Biochemist: The target is a sterol-binding protein from the Bacteroidota/Chlorobiota group, or possibly one domain of it: MAIETLHDLFEAYQKNFVPERAEGIDATFQLHLSGEGGGDFVLRVRDGHLTIEEGVAENPTTTLRASARDWIDLSLGRANPMTLMMTGRLKVSGSIPMATKFQSMFRTG

The starting binder is this nanobody: EVQLVESGGGLVQAGESLRLSCAASGSIANYYLLGWYRQPPGKQREGVAAINKEGDTVYAESVKGRFAISKANAKNTVYLQMNSLRPEDTAVYYCKVYLDYPPYWGQGTQVTVSS

Computed backbone of the complex, before any changes:
Amino acid sequence: MAIETLHDLFEAYQKNFVPERAEGIDATFQLHLSGEGGGDFVLRVRDGHLTIEEGVAENPTTTLRASARDWIDLSLGRANPMTLMMTGRLKVSGSIPMATKFQSMFRTG
Amino acid sequence: EVQLVESGGGLVQAGESLRLSCAASGSIANYYLLGWYRQPPGKQREGVAAINKEGDTVYAESVKGRFAISKANAKNTVYLQMNSLRPEDTAVYYCKVYLDYPPYWGQGTQVTVSS
């Protein structure tokens, strides 16, 4: 299925999530995604499960800010996270180690 | 708290080289991203180069092929080798590192390239 929207992407996250790679992790990721089709989303990883809800968490482990387009491109391997961070297009606050672990929790094919 | 001290800046002529150093007060082996940024006169700070924990590097388009970022974990130091310098490279250069919380900046070192 083609990934064109955040809803497509979040469905793919749920499908490709690998519980074994999140073992022992209890983390809340706050996404603030700007631009067309964007929004605020809370991704919770706990007990080997991923949940995704629209909203704002009180105490996220890691907060990530980007445009919705850049976030989709990053997630699809079309953009380099180091370049996005260096140029200010991806901003990460809170736990950096947890931000890097997030990408590893998903099947890449 | 991590302290960062940049050094190696100065006045050079176009075409010459400089090597900047950023010495950290603690171990850099666990830093997830280390980078060099610069602020040209009258302009906003911009990213120049970054290196991650695994040694992968990225560069701004304007410096590719001329600048090289590297690190020596044993010396807790990040380097920026700057070759074929141009007047447009004139800026205050800053070291920036990411650990767990939040990123740390150095105080900056001035690089001035005369024509």

Where do they meet?

Structural biologist: On a largely hydrophobic, helical patch of the target. Numbering sequentially along each chain, the binder's Leu33, Tyr37, Asn52 and Val58 cover target Met82, Met85 and Met86. Binder Tyr98 bridges Met85 and Ile96, while Tyr32 and Asp100 cover the target's Ile96, Pro97 and Thr100 between them. All the structures and binding effects here are computed predictions, not measurements.

Biochemist: The first trial is Asn52Pro + Tyr98Trp + Asp100Tyr. The old residues rest on target Met82, on Met85 and Ile96, and on Pro97, respectively. What happens?

Structural biologist: It ranks far worse and is dropped. The prediction cannot place this binder reliably, so there are no new contacts to interpret. Proline might distort CDR2, or two enlarged side chains might crowd CDR3, but the three effects cannot be separated.

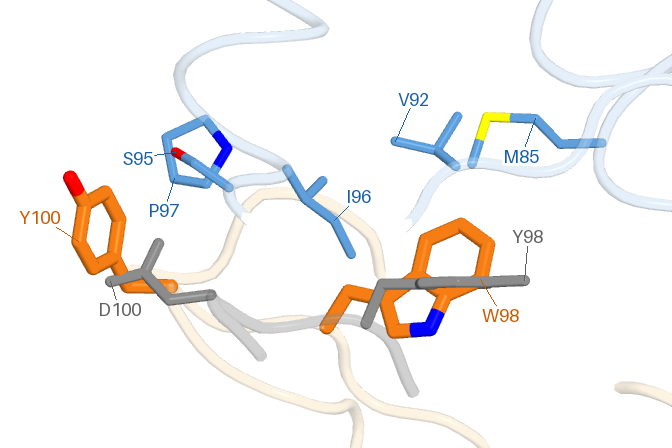
Tyr98Trp + Asp100Tyr near target Met85, Ile96 and Pro97, with old side chains gray, new ones orange and target residues blue. Here and below, any dashes link polar atoms that lie close in one sampled model; the text goes by what most predictions agree on, which may be fewer bonds.

Biochemist: What about Tyr59His in CDR2, where the tyrosine only grazes target Met86?

Structural biologist: It ranks about the same, so tyrosine stays. Histidine makes the same marginal contact, which suggests that the choice of ring matters little at this edge.

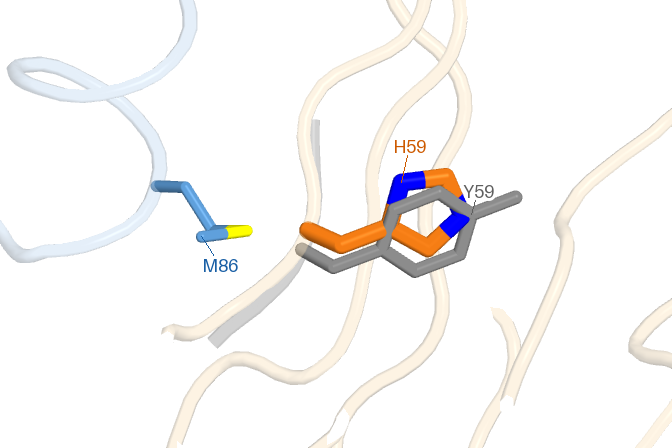
Tyr59His beside target Met86.

Biochemist: Asp56Ser removes a charge from a CDR2 residue that brushes target Met82.

Structural biologist: Predicted affinity is essentially unchanged, and aspartate is kept. Serine also brushes Met82, while binder Tyr98 loses its contact with Ile96. The charge appears neither to help nor to hinder much.

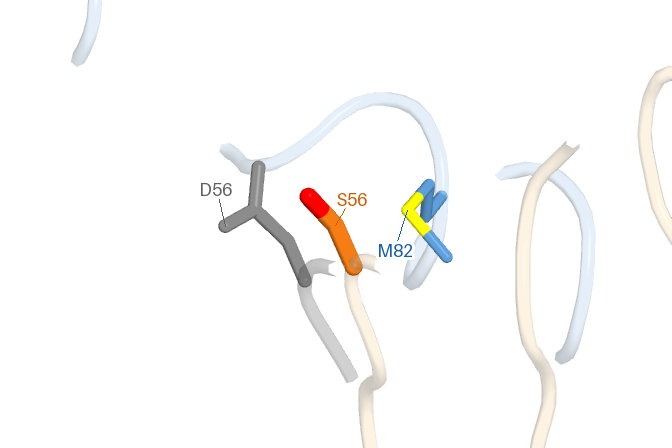
Asp56Ser beside target Met82.

Biochemist: Asp100Glu lengthens the CDR3 side chain that lies against target Pro97. How does it fare?

Structural biologist: It comes out level and is not adopted. Glutamate gives up Pro97 for faint contacts with target Gly94 and Ile96, and binder Tyr98 again slips off Ile96. The extra methylene seems to rearrange contacts without improving the fit.

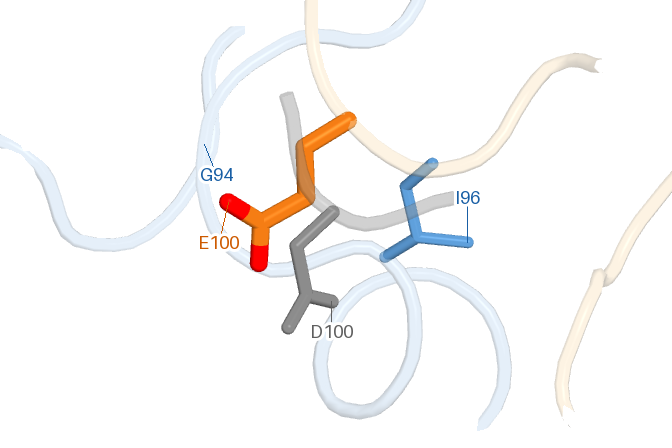
Asp100Glu near target Gly94 and Ile96, with the old binder laid onto the new pose.

Biochemist: Next door is Tyr101Arg. The tyrosine just reaches target Gly94.

Structural biologist: That outperforms in silico and becomes the baseline. Arginine lightly touches target Gly94, Ser95 and Ile96. A long, flexible side chain may follow this loop more easily than a rigid ring, though the contacts are slight and show no salt bridge.

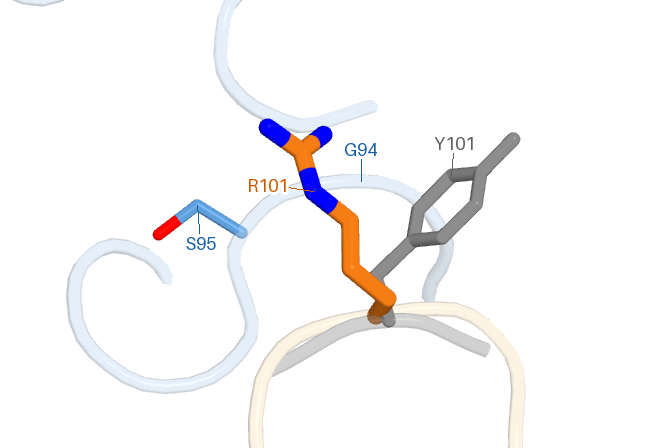
Tyr101Arg beside target Gly94 and Ser95.

Biochemist: Now Tyr32Val + Tyr98Trp + Pro102Ala. Tyr32 covers target Ile96, Pro97 and Thr100, Tyr98 starts out across Met85 and Ile96, and Pro102 has no consistent contact.

Structural biologist: The combination comes out ahead in the prediction, and all three are carried forward. Val32 sits on Ile96 and Pro97, Trp98 spans Met85 and Ile96, and Ala102 grazes Ile96. Two hydrogen bonds appear as well: binder Tyr37 to the backbone of target Met86, and the backbone of binder Asp100 to that of Ile96.

A smaller side chain at 32 and a larger one at 98 may let the surfaces settle together, but no single substitution can take the credit. Trp98 was also in the first trial, so it is evidently tolerated in the right company.

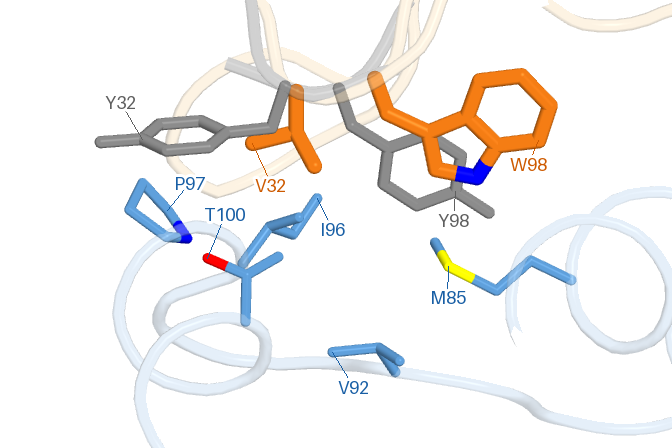
Tyr32Val + Tyr98Trp among target Met85, Ile96, Pro97 and Thr100.

Biochemist: And Ala29Ser, at a CDR1 position with no regular target contact?

Structural biologist: The ranking holds steady, and alanine remains. Serine also stays clear of the target, so its hydroxyl has no partner there.

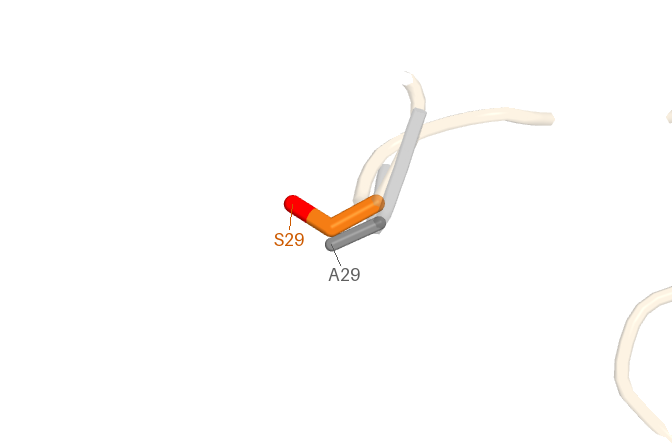
Ala29Ser, with no target residue close enough to draw.

Biochemist: Pro103Thr changes a CDR3 residue that likewise makes no lasting contact.

Structural biologist: Predicted affinity is higher, and Thr103 joins the baseline. It only skims target Ile96, which is little to explain a gain. Removing the proline ring may instead free the loop's backbone to sit more comfortably.

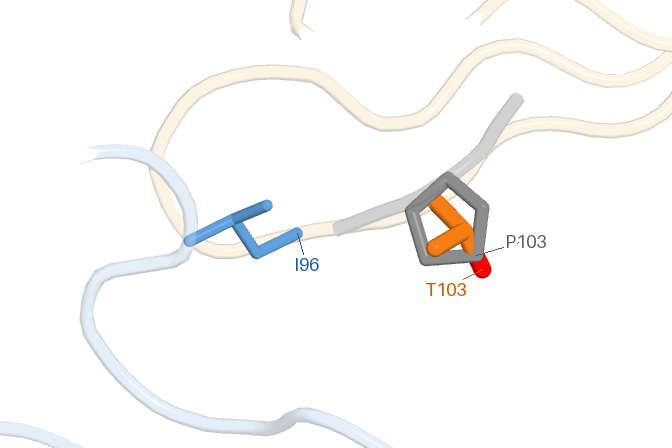
Pro103Thr near target Ile96.

Biochemist: Take Leu33Val + Asn52Arg + Thr57Val. Leu33 lies against target Met82 and Met85, Asn52 rests on Met82, and Thr57 brushes it.

Structural biologist: This falls far behind in the prediction and is discarded. No dependable binding arrangement emerges. All three changes surround Met82, where shortening leucine could leave a gap and arginine could bring unwelcome bulk and charge. Both large losses so far alter Asn52, but never by itself.

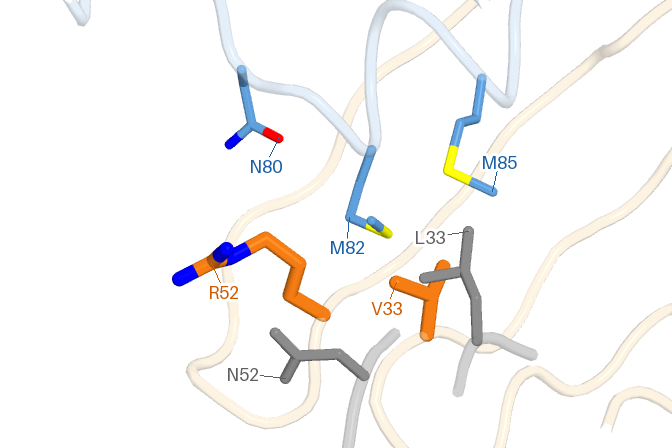
Leu33Val + Asn52Arg near target Asn80, Met82 and Met85.

Biochemist: Ala29Ser comes up again, now with Thr103 in place. The alanine still sits away from the target.

Structural biologist: Once more it ranks about the same and is left out. Serine finds no steady contact in this background either.

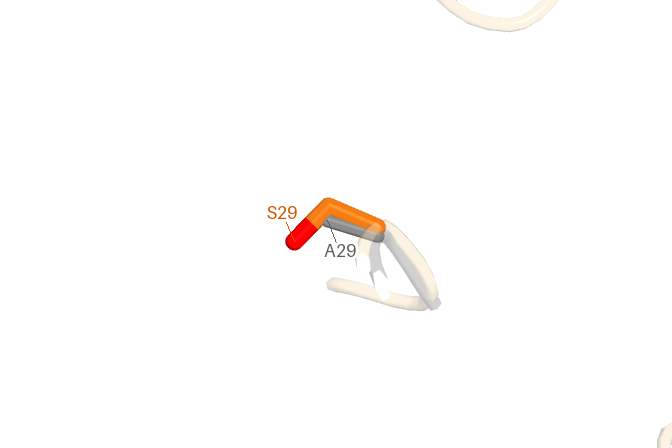
Ala29Ser, without any target residue near enough to show.

Biochemist: What of Lys53Arg in CDR2? The lysine doesn't reliably touch the target.

Structural biologist: It is a tie in silico, so lysine stays. Arginine keeps the charge and is equally uninvolved in the interface.

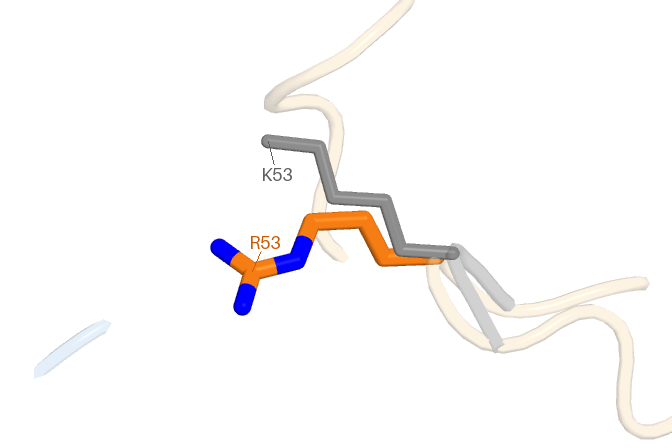
Lys53Arg, with no target residue in drawing range.

Biochemist: Leu99Ile moves a branch point in a CDR3 residue that makes glancing contact with target Ile96.

Structural biologist: It ranks better and enters the baseline. Isoleucine has the same glancing contact, so the contacts don't explain the result. Branching next to the backbone favors extended conformations, which might steady the stretch between binder Trp98 and Asp100.

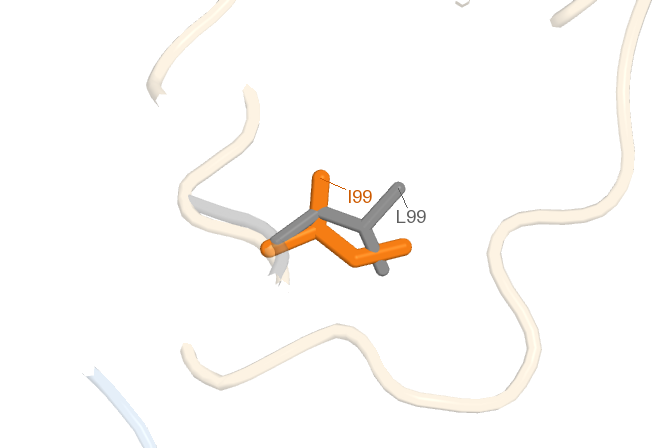
Leu99Ile, shown with no target residue close enough to include.

Biochemist: Then Val32Thr. In the current baseline, the valine nestles against target Ile96, Pro97 and Thr100.

Structural biologist: Predicted affinity is far lower, and valine is retained. Threonine holds only Ile96, and binder Ala50 loses a contact with target Met86. The two side chains have nearly the same shape, with a hydroxyl replacing a methyl. The likely cost is putting a polar group against a nonpolar surface without a compensating hydrogen bond.

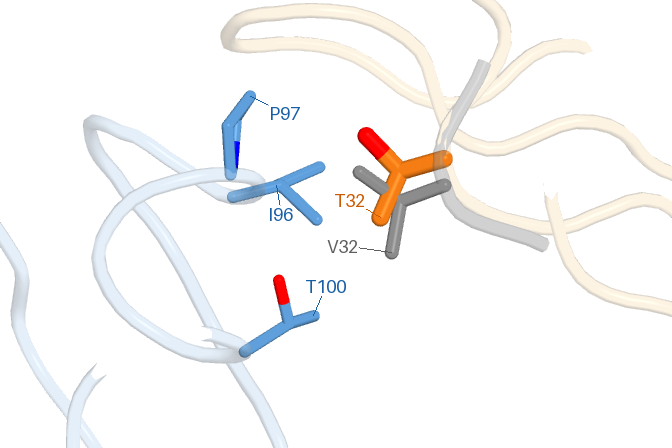
Val32Thr against target Ile96, Pro97 and Thr100.

Biochemist: Thr103Glu puts a charge where threonine skims target Ile96.

Structural biologist: The two come out even, so threonine remains. Glutamate grazes target Val92 instead, and the contact between binder Ala50 and target Met86 is lost. That fits the idea that leaving proline behind matters more than touching Ile96. It also suggests that the Ala50 contact alone doesn't account for the Val32Thr result.

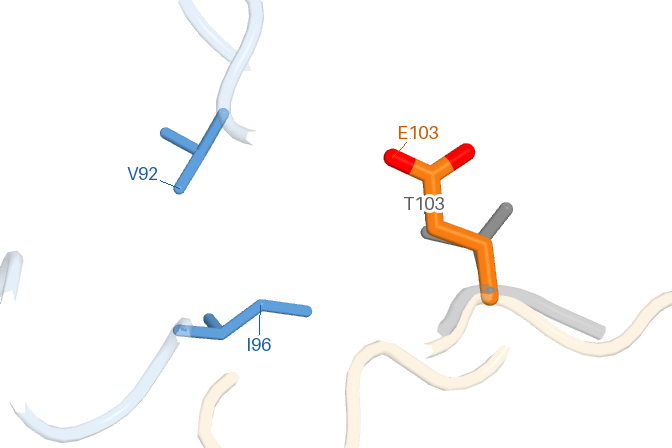
Thr103Glu near target Val92 and Ile96.

Biochemist: How about Trp98Phe, shrinking the ring system that spans target Met85 and Ile96?

Structural biologist: It underperforms in silico, and tryptophan stays. Phenylalanine reaches the same two residues, but presumably covers less of them. Methionine and isoleucine both suit a broad aromatic face, which the indole supplies.

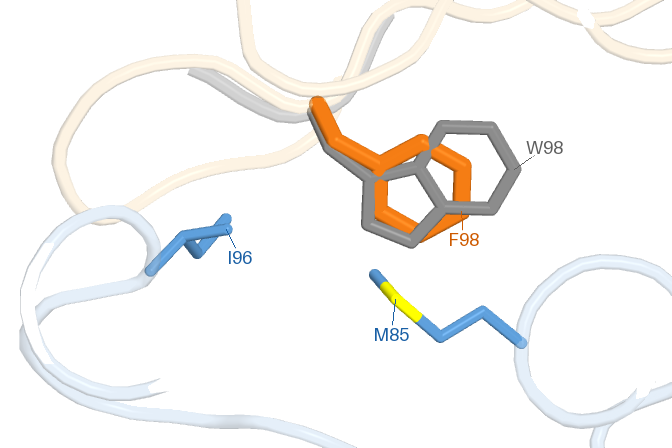
Trp98Phe beside target Met85 and Ile96.

Biochemist: Val58Trp enlarges a CDR2 residue resting on target Met82 and Met86.

Structural biologist: Predicted affinity hardly moves, and the substitution is not kept. Tryptophan retains both methionines and adds packing and a hydrogen bond with target Thr83, while binder Trp98 gains contact with Met86. The cost of accommodating the large ring may offset those gains. More contacts do not guarantee a better ranking.

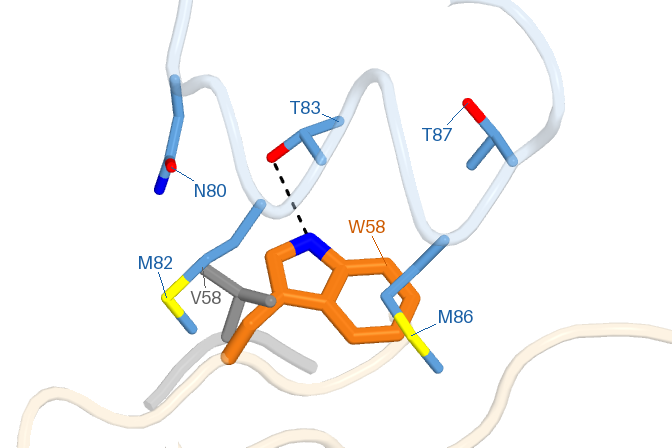
Val58Trp among target Met82, Thr83 and Met86.

Biochemist: Consider Leu33Tyr + Ile51Thr + Arg101Thr. Leu33 sits on target Met82 and Met85, Ile51 brushes Met82, and Arg101 by now lies against Gly94.

Structural biologist: It ranks worse, so the baseline stands. Tyr33 keeps both methionines and adds target Thr100, Thr51 still brushes Met82, and Thr101 still meets Gly94. The contacts offer no clear explanation. Tyrosine might crowd the site, Thr51 might weaken the nanobody's own core, or arginine's reach might be missed.

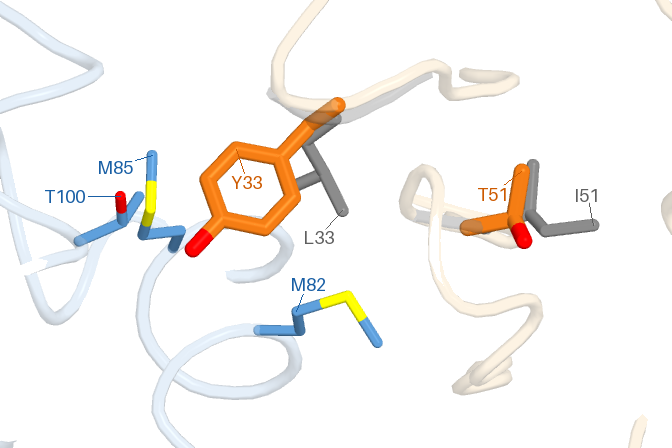
Leu33Tyr + Ile51Thr near target Met82, Met85 and Thr100.

Biochemist: Which design is best overall?

Structural biologist: The one carrying Tyr32Val + Tyr98Trp + Leu99Ile + Tyr101Arg + Pro102Ala + Pro103Thr. It ranks far better than the start, and its interface is predicted with confidence.

Its sequence is: EVQLVESGGGLVQAGESLRLSCAASGSIANYVLLGWYRQPPGKQREGVAAINKEGDTVYAESVKGRFAISKANAKNTVYLQMNSLRPEDTAVYYCKVWIDRATYWGQGTQVTVSS

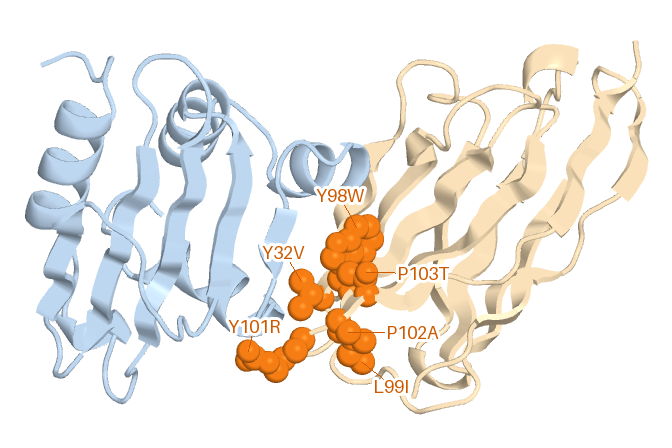
The whole final complex, with the target pale blue, the binder pale orange and side chains that differ from the start as orange spheres.

Biochemist: So what does this target want from a binder?

Structural biologist: The predictions favor close nonpolar cover of two neighboring patches. Target Ile96, Pro97 and Thr100 suit a compact hydrophobe, valine, at binder position 32. A broad aromatic at 98, tryptophan in preference to phenylalanine, links Ile96 to Met85. The methionine patch is covered by binder Leu33, Tyr37, Ala50, Asn52, Asp56 and Val58, with modelled backbone anchors from Tyr37 to target Met86 and from binder Asp100 to target Ile96.

Along the rest of CDR3, the predictions favor isoleucine at 99, arginine at 101 beside target Gly94, and threonine or glutamate at 103, where proline does less well. Binder positions 29, 53, 56, 58 and 59 tolerate the substitutions tried without gaining from them. The clearest things to avoid are polar threonine at 32 and the smaller phenylalanine at 98. Changes to Leu33 and Asn52 also call for caution, although the evidence against them comes only from combined substitutions.